# Nanobody design against a Rhodobacterales RidA family protein

The target is a RidA family protein from Rhodobacterales: MAQSIHVPGLQHTPPIPNAARVGPLLESGGIVGVDPATRQVPEDLAGQCAQMFANMRAILAAAGAEPSQVVKLTVWMVPGAGKEALDAEWLAMWPDAAQRPARQTFDGALKAPVRIQCAFTAWGGVKPHPTKVAAV

The starting nanobody, numbered sequentially along its chain: EVQLVESGGGVVQPGGSLRLSCAASGSDFRITFMAWYRQAPGKQRELVALIKSDGTKYSADSVKGRFTISRVNAKDTVYLQMNSLRPEDTALYYCYMSVRLRTFRRAYWGQGTLVTVSS

Co-folded model of the target and the binder:
Amino acid sequence: MAQSIHVPGLQHTPPIPNAARVGPLLESGGIVGVDPATRQVPEDLAGQCAQMFANMRAILAAAGAEPSQVVKLTVWMVPGAGKEALDAEWLAMWPDAAQRPARQTFDGALKAPVRIQCAFTAWGGVKPHPTKVAAV
Amino acid sequence: EVQLVESGGGVVQPGGSLRLSCAASGSDFRITFMAWYRQAPGKQRELVALIKSDGTKYSADSVKGRFTISRVNAKDTVYLQMNSLRPEDTALYYCYMSVRLRTFRRAYWGQGTLVTVSS
């Protein structure tokens, strides 16, 4: 059975989780740049990109996962949007070129004021709490 | 609100150096990372260099070894030291800054500073 992942402040209006896990497979739902405090998205694309990546981090953390476990990021942008802010957030999350996930970007019919949305697929188990070695 | 001010652009001969600066001002924000972009005439804007708040850096292959991004701990200012400049480095250079405002994230672009490398 799938384990449903919920992040306070990021709840969807429909009765769906932010992500679901079956064994090592973790799939997110749609992720937008919604501010969890105000429930609104920033007006500008750069702000939406920044908040969308912060929300992705929160969903990964709630699932016990890390960015290094992401295999693919799918992105939908309003037609004609520049990718500069997306690329900045992408490189900040995955700075090592040899360790980046796949990425695919589509033009999307997104509902205003949303200008960007993403979804990720991740692979790997829930990360255990690190066992600390006692100081000598 | 956060405001970004870029400076340091100008005209320089090939092989010369320039230092760009981008200062952030405002209240109740923390920078998560800063970046420099450039846009040459007829080209798409490209990332040049990025620095995270923990000091982790990225530089595009086209500028590695020539450009260095840095920040000053006492100021909300990022620099781009550009050495061994070439005509192909001619572009409008933009500062990008991702910040945390209380509980949410925002991003800001500067207006750009022009760098011209010509003999």
């Amino acid at each position: 059975m799938a384990q449903s992942i919920h992040v306070p402040g990021l709840q969807h209006t429909p009765p769906i989780p932010n992500a679901a896990r079956v064994g090592p497979l973790l799939e997110s739902g749609g992720i937008v740049g919604v501010d969890p405090a105000t429930r609104q998205v920033p007006e500008d694309l750069a702000g939406q990109c920044a908040q969308m990546f912060a929300n992705m981090r929160a969903i990964l953390a709630a699932a016990g996962a890390e960015p290094s476990q992401v295999v693919k990021l799918t992105v939908w942008m309003v037609p004609g949007a520049g990718k500069e802010a997306l690329d900045a957030e992408w490189l900040a999350m995955w700075p090592d070129a040899a360790q980046r996930p796949a990425r695919q970007t589509f033009d999307g019919a997104l509902k205003a004021p949303v200008r960007i949305q993403c979804a990720f697929t991740a692979w790997g188990g829930v990360k255990p709490h690190p066992t600390k070695v006692a100081a000598v | 609100e956060v405001q970004l001010v870029e400076s340091g652009g100008g005209v320089v001969q090939p092989g010369g150096s320039l230092r760009l600066s981008c200062a952030a001002s405002g209240s109740d924000f923390r920078i998560t990372f800063m970046a420099w972009y450039r846009q040459a005439p007829g080209k798409q804007r490209e990332l040049v260099a990025l620095i995270k708040s923990d000091g982790t850096k990225y530089s595009a292959d086209s500028v590695k070894g020539r450009f260095t991004i840095s920040r000053v701990n006492a100021k909300d200012t990022v620099y781009l030291q550009m050495n061994s400049l070439r005509p192909e480095d001619t572009a409008l250079y933009y500062c990008y800054m991702s910040v945390r405002l209380r509980t949410f994230r925002r991003a800001y672009w500067g207006q750009g500073t022009l760098v011209t490398v010509s003999s």

All structures here are computed, and every binding verdict rests on a prediction of the interface, not a measurement.

## The CDRs and the two target helices

Trial 1 makes F33→I, Y58→A and R105→G, which may render the binder far less potent than the starting design. Binder F33 in CDR1 lies against target A88, E89 and A92, Y58 in CDR2 meets target L91, and R105 in CDR3 covers target A50 and A54. The variant has no reliable pose, perhaps because three contacting side chains shrink at once.

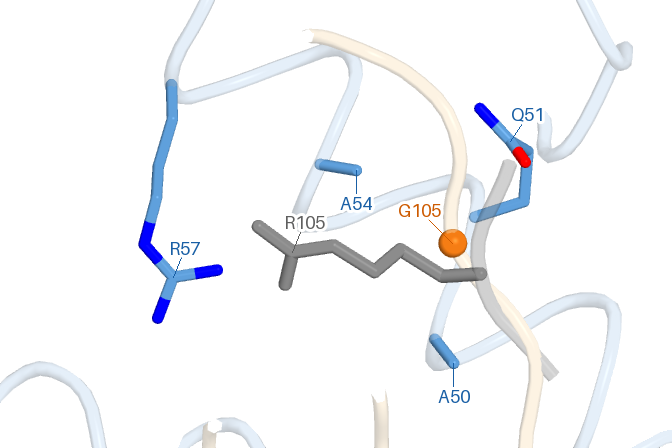
R105→G near target A50, Q51, A54 and R57, with the old side chain gray, the new one orange and target residues blue. In every panel, a dashed line is a polar contact in that particular model; a bond that most other predictions lack is treated as absent in the text.

In trial 2, K52→R with F104→N appears to leave the binder better at binding in this model. R52 in CDR2 keeps the hydrogen bond to the target A92 backbone and now also rests against that residue. N104 in CDR3 hydrogen-bonds to target D35, which phenylalanine could only touch. Either gain may offset the hydrogen bonds that binder Y37 and Y96 lose. This becomes the running best.

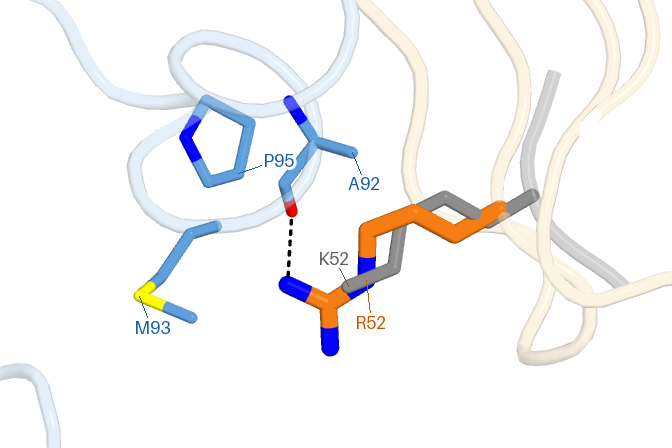
K52→R beside target A92, M93 and P95.

Carrying L50→D and Y96→N, the trial 3 binder is predicted to be severely impaired. Binder L50 in CDR2 covers target A88 and A92, and Y96 in CDR3 also meets A88. No dependable pose emerges, and small polar groups plausibly make poor partners for these alanines.

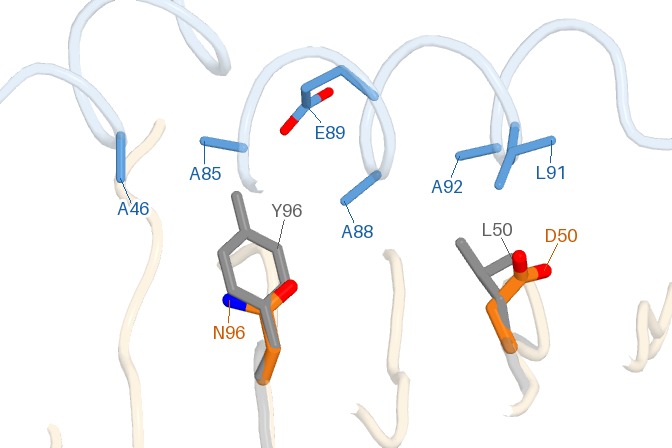
L50→D and Y96→N, overlaid on the earlier pose, near target A46, A85, A88, E89, L91 and A92.

Trial 4's variant, with R100→K, T103→H and R105→Y in CDR3, shows better predicted binding. Binder position 100 has no stable contact either way, and 103 only grazes the loop around target D35. Y105 retains the contacts with target A50 and A54 and the backbone hydrogen bond to target Q51. A neutral ring may suit this surface near target R57, though its contribution is not isolated. All three mutations carry forward.

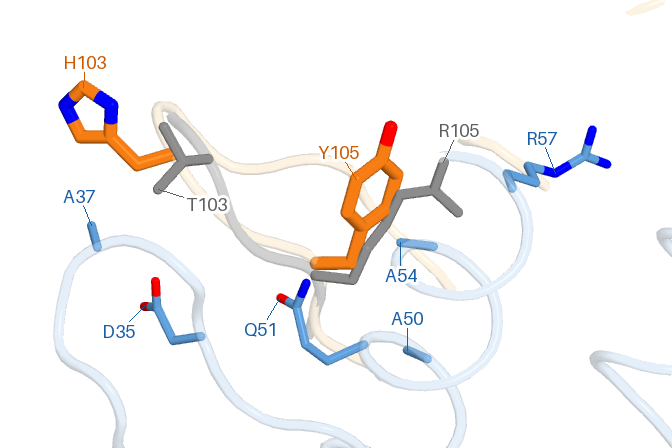
R105→Y and T103→H with target D35, A37, A50, Q51, A54 and R57.

## Around the target's E84–A92 helix and D35 loop

Trial 5 pairs L50→F with S98→D, and the prediction is that it binds much worse, with no settled pose. A ring may crowd target A88 and A92, where leucine fits. In CDR3, aspartate replaces a hydrogen-bond donor to target E89 with a charge likely to repel it.

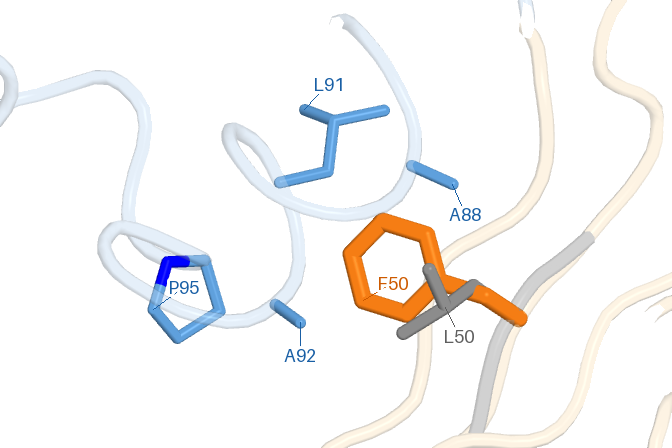
L50→F, overlaid on the earlier pose, near target A88, L91, A92 and P95.

Once trial 6 restores three starting residues through R52→K, N104→F and Y105→R, the binder is expected to grip more loosely than the running best. K52 has no lasting contact with target A92, and F104 cannot hydrogen-bond to target D35. R105 keeps tyrosine's contacts, while framework Y37 shifts from target E84 to A88. The two lost hydrogen bonds at 52 and 104 may contribute.

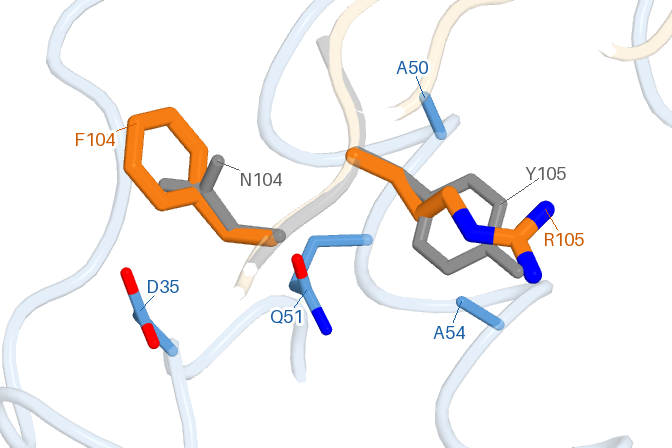
Y105→R and N104→F with target D35, A50, Q51 and A54.

In trial 7, L50→F and Y58→T may render the binder far less potent. These CDR2 positions normally cover target A88, L91 and A92. The variant cannot be placed with confidence, possibly because one side chain grows too bulky while the other becomes too short to reach L91.

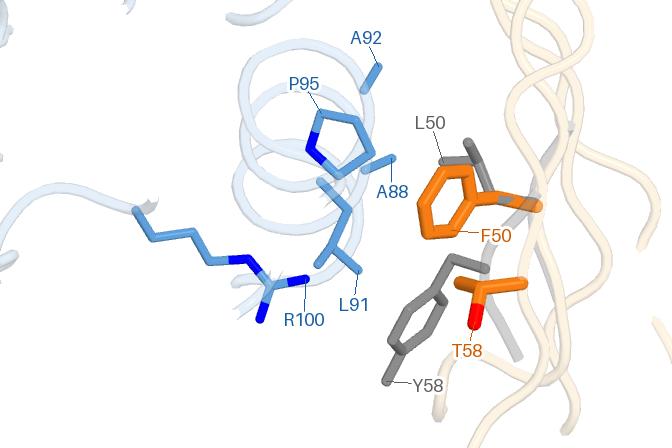
L50→F and Y58→T, overlaid on the earlier pose, near target A88, L91, A92, P95 and R100.

Trial 8's Y58→W, N104→I and R106→S appear to leave the modelled binder much worse at binding, and its pose uncertain. Binder R106 in CDR3 touches target P42 and forms a salt bridge with target D44, which serine cannot reproduce. Isoleucine cannot hydrogen-bond to target D35, and tryptophan adds bulk at target L91. Any of these could matter.

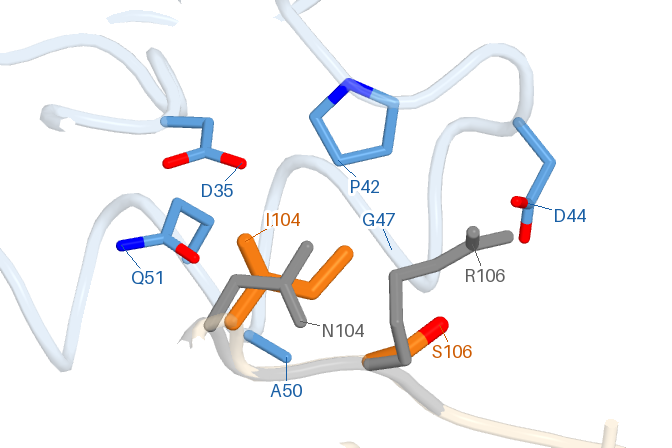
N104→I and R106→S among target D35, P42, D44, G47, A50 and Q51.

With R52→I and R106→I, trial 9 is heavily impaired in predicted binding and has no trustworthy pose. Isoleucine can supply neither R52's hydrogen bond to target A92 nor R106's salt bridge to target D44. Losing two positive charges against an acidic surface is a plausible cause.

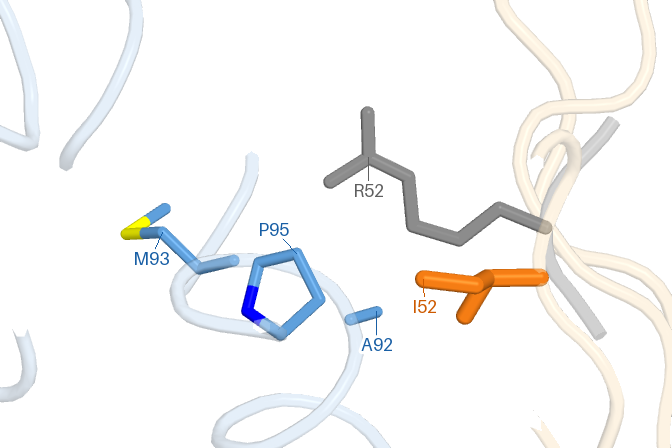
R52→I beside target A92, M93 and P95.

Trial 10 combines F33→H, S98→A and N104→Q and shows far poorer computed binding. Histidine brings polarity to target A88 and A92, alanine removes the hydroxyl that bonds to target E89, and glutamine lengthens the amide facing target D35. Without a reliable pose, the cause stays open.

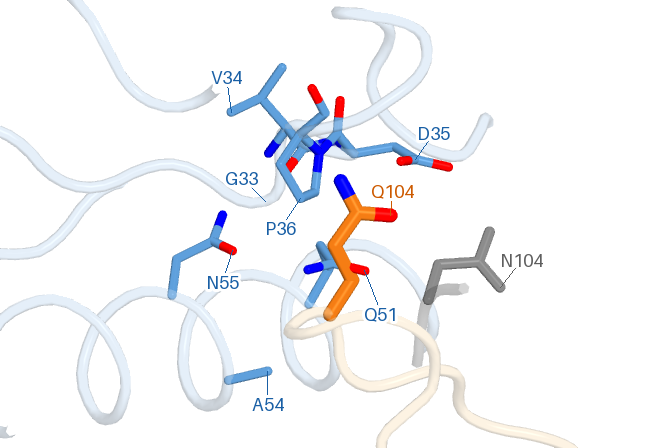
N104→Q, overlaid on the earlier pose, near target G33, V34, D35, P36, Q51, A54 and N55.

For trial 11, F33→W with Y58→I, the forecast is much worse binding. W33 keeps target A92 but loses A88 and E89, and I58 trades target L91 for P95. Binder L47, T56 and Y96 also lose contacts, suggesting that the binder sits less snugly along the helix.

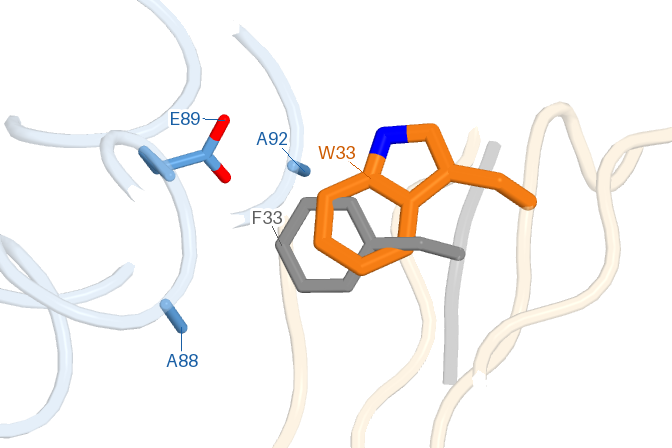
F33→W against target A88, E89 and A92.

After Y58→F and Y96→T in trial 12, the binder is expected to hold the target far more loosely, and no clear pose forms. Phenylalanine keeps the ring that meets target L91, whereas threonine removes the one covering target A85 and A88. The latter looks more disruptive, but the lost Y58 hydroxyl could also count.

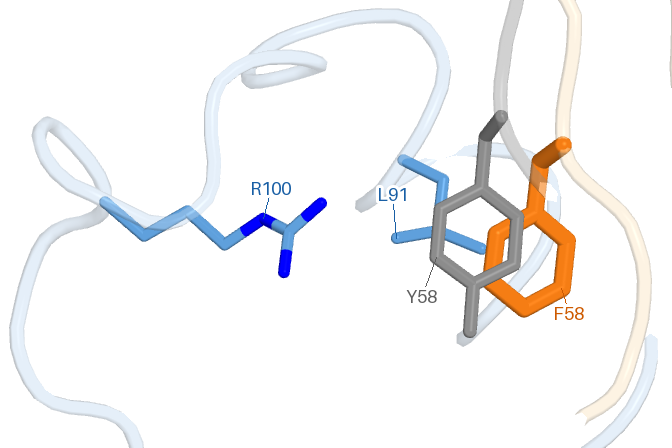
Y58→F near target L91 and R100.

## The target's A46–R57 helix and neighbouring contacts

Trial 13 introduces L50→F, Y96→K and Y105→I, which may render the binder far less potent. Position 50 grows beside target A88 and A92, a charge replaces the ring on target A85 and A88, and a branched side chain replaces the ring on target A50 and A54. The pose is unresolved. Every variant carrying F50 fares badly, but none tests it alone.

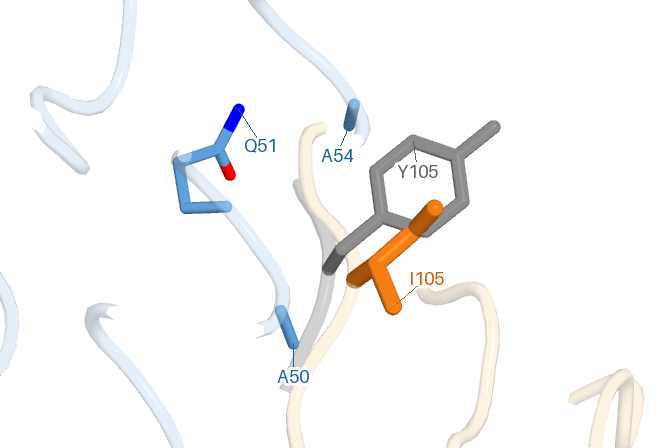
Y105→I, overlaid on the earlier pose, near target A50, Q51 and A54.

In trial 14, R52→K and Y105→R appear to leave the binder worse at binding in the model. K52 retains both interactions with target A92, and R105 retains tyrosine's. However, R105 sits near the like charge of target R57, and binder R106 loses its salt bridge to target D44. Unlike in trial 6, binder N104 stays, so this pair alone is enough to lower the prediction.

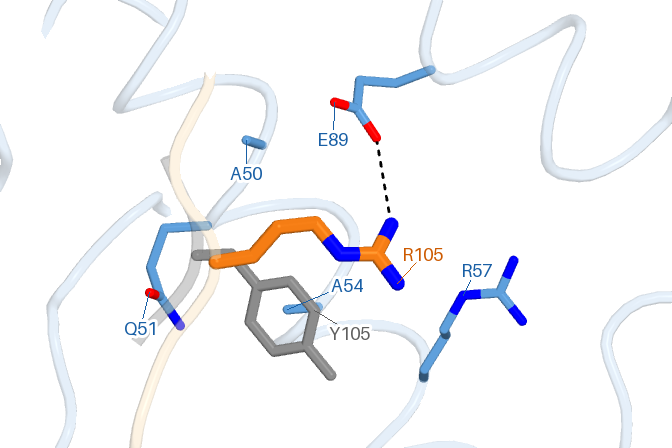
Y105→R with target A50, Q51, A54, R57 and E89.

Carrying F33→L and S98→V, the trial 15 binder is predicted to be improved. L33 touches only target A88, and V98 gives up the hydrogen bond to target E89, just brushing it and A50. Binder Y58 gains target P95 and N104 gains target P42, but R52 loses its hydrogen bond and approaches target R57. These mixed changes do not readily explain the result. This is the new running best.

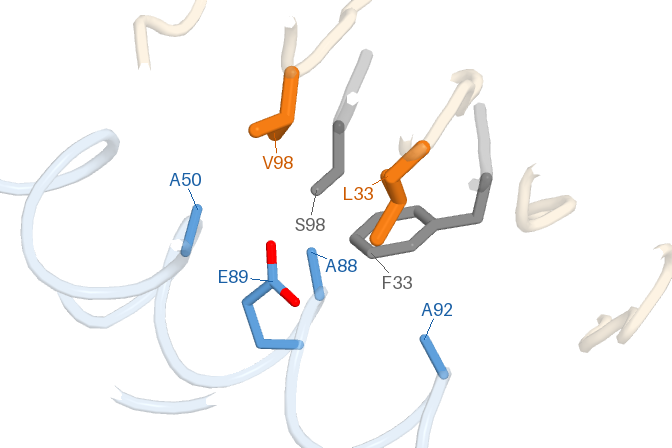
F33→L and S98→V with target A50, A88, E89 and A92.

Trial 16, with V98→R and H103→K, shows much poorer predicted binding and no credible pose. Binder V98 lies near target A50 and E89, and H103 now rests on target T38. Arginine could in principle pair with E89, but may be too long for the space between the helices. The lysine could equally be responsible.

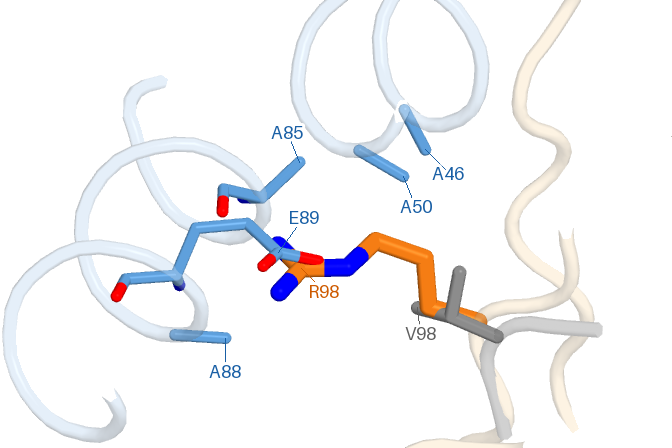
V98→R, overlaid on the earlier pose, near target A46, A50, A85, A88 and E89.

Trial 17 makes I31→P and N104→M, and the prediction is that it binds better. Position 31 in CDR1 has no stable target contact before or after. Binder N104 by now lies against target P42 instead of bonding to D35, and methionine keeps that contact. A flexible nonpolar side chain may suit the proline ring, or P31 may stiffen CDR1. Both mutations carry forward.

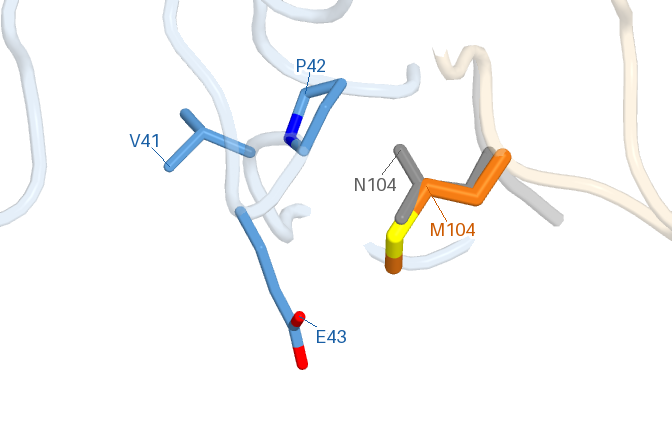
N104→M beside target V41, P42 and E43.

When trial 18 applies R52→K and Y105→R to this design, the binder is expected to grip more loosely than the running best. K52 stays on target A92 and near R57. R105 keeps target G47, A50 and Q51 and even adds a hydrogen bond to Q51, so the contacts do not account for the decline.

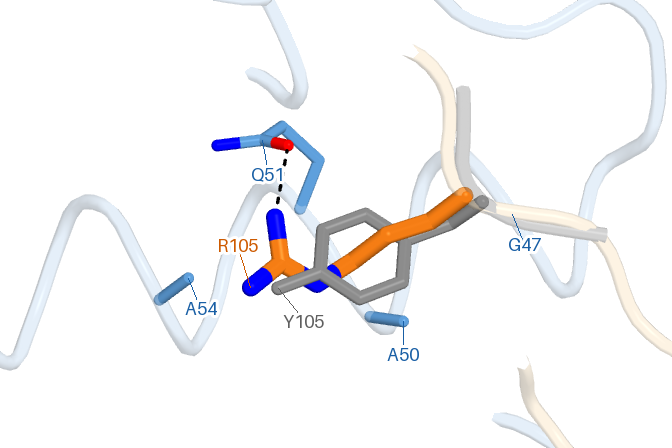
Y105→R with target G47, A50, Q51 and A54.

## The whole interface

The overall best is the trial 17 design, with a confidently modelled interface and far better predicted binding than the start. It carries I31→P, F33→L, K52→R, S98→V, R100→K, T103→H, F104→M and R105→Y.

Its sequence is: EVQLVESGGGVVQPGGSLRLSCAASGSDFRPTLMAWYRQAPGKQRELVALIRSDGTKYSADSVKGRFTISRVNAKDTVYLQMNSLRPEDTALYYCYMVVKLRHMYRAYWGQGTLVTVSS

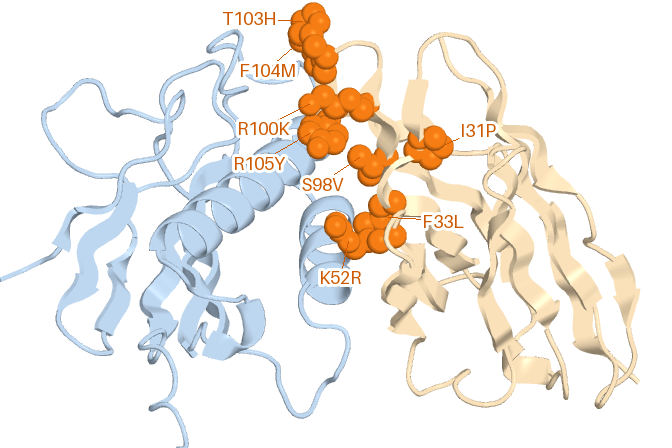
The final complex, with the target pale blue, the binder pale orange and side chains that differ from the start as orange spheres.

The predictions favor a largely nonpolar cover for target A88, L91, A92 and P95, supplied by binder L33, L47, L50, T56 and Y58. Framework Y37, R45 and W109 surround target E84, offering a hydrogen bond, a positive charge and an aromatic surface, respectively. In CDR3, they favor tyrosine at 105 against target G47, A50 and Q51, methionine at 104 against target P42, and a small residue such as valine at 98. R52 with Y105 consistently beats lysine with arginine.

The predictions disfavor variants with a ring or an acid at binder position 50, a charge at 98, or any tested replacement of Y58, Y96 or R106. Every trial changes several residues, so these are warnings about combinations, and the cost of each mutation alone remains unknown.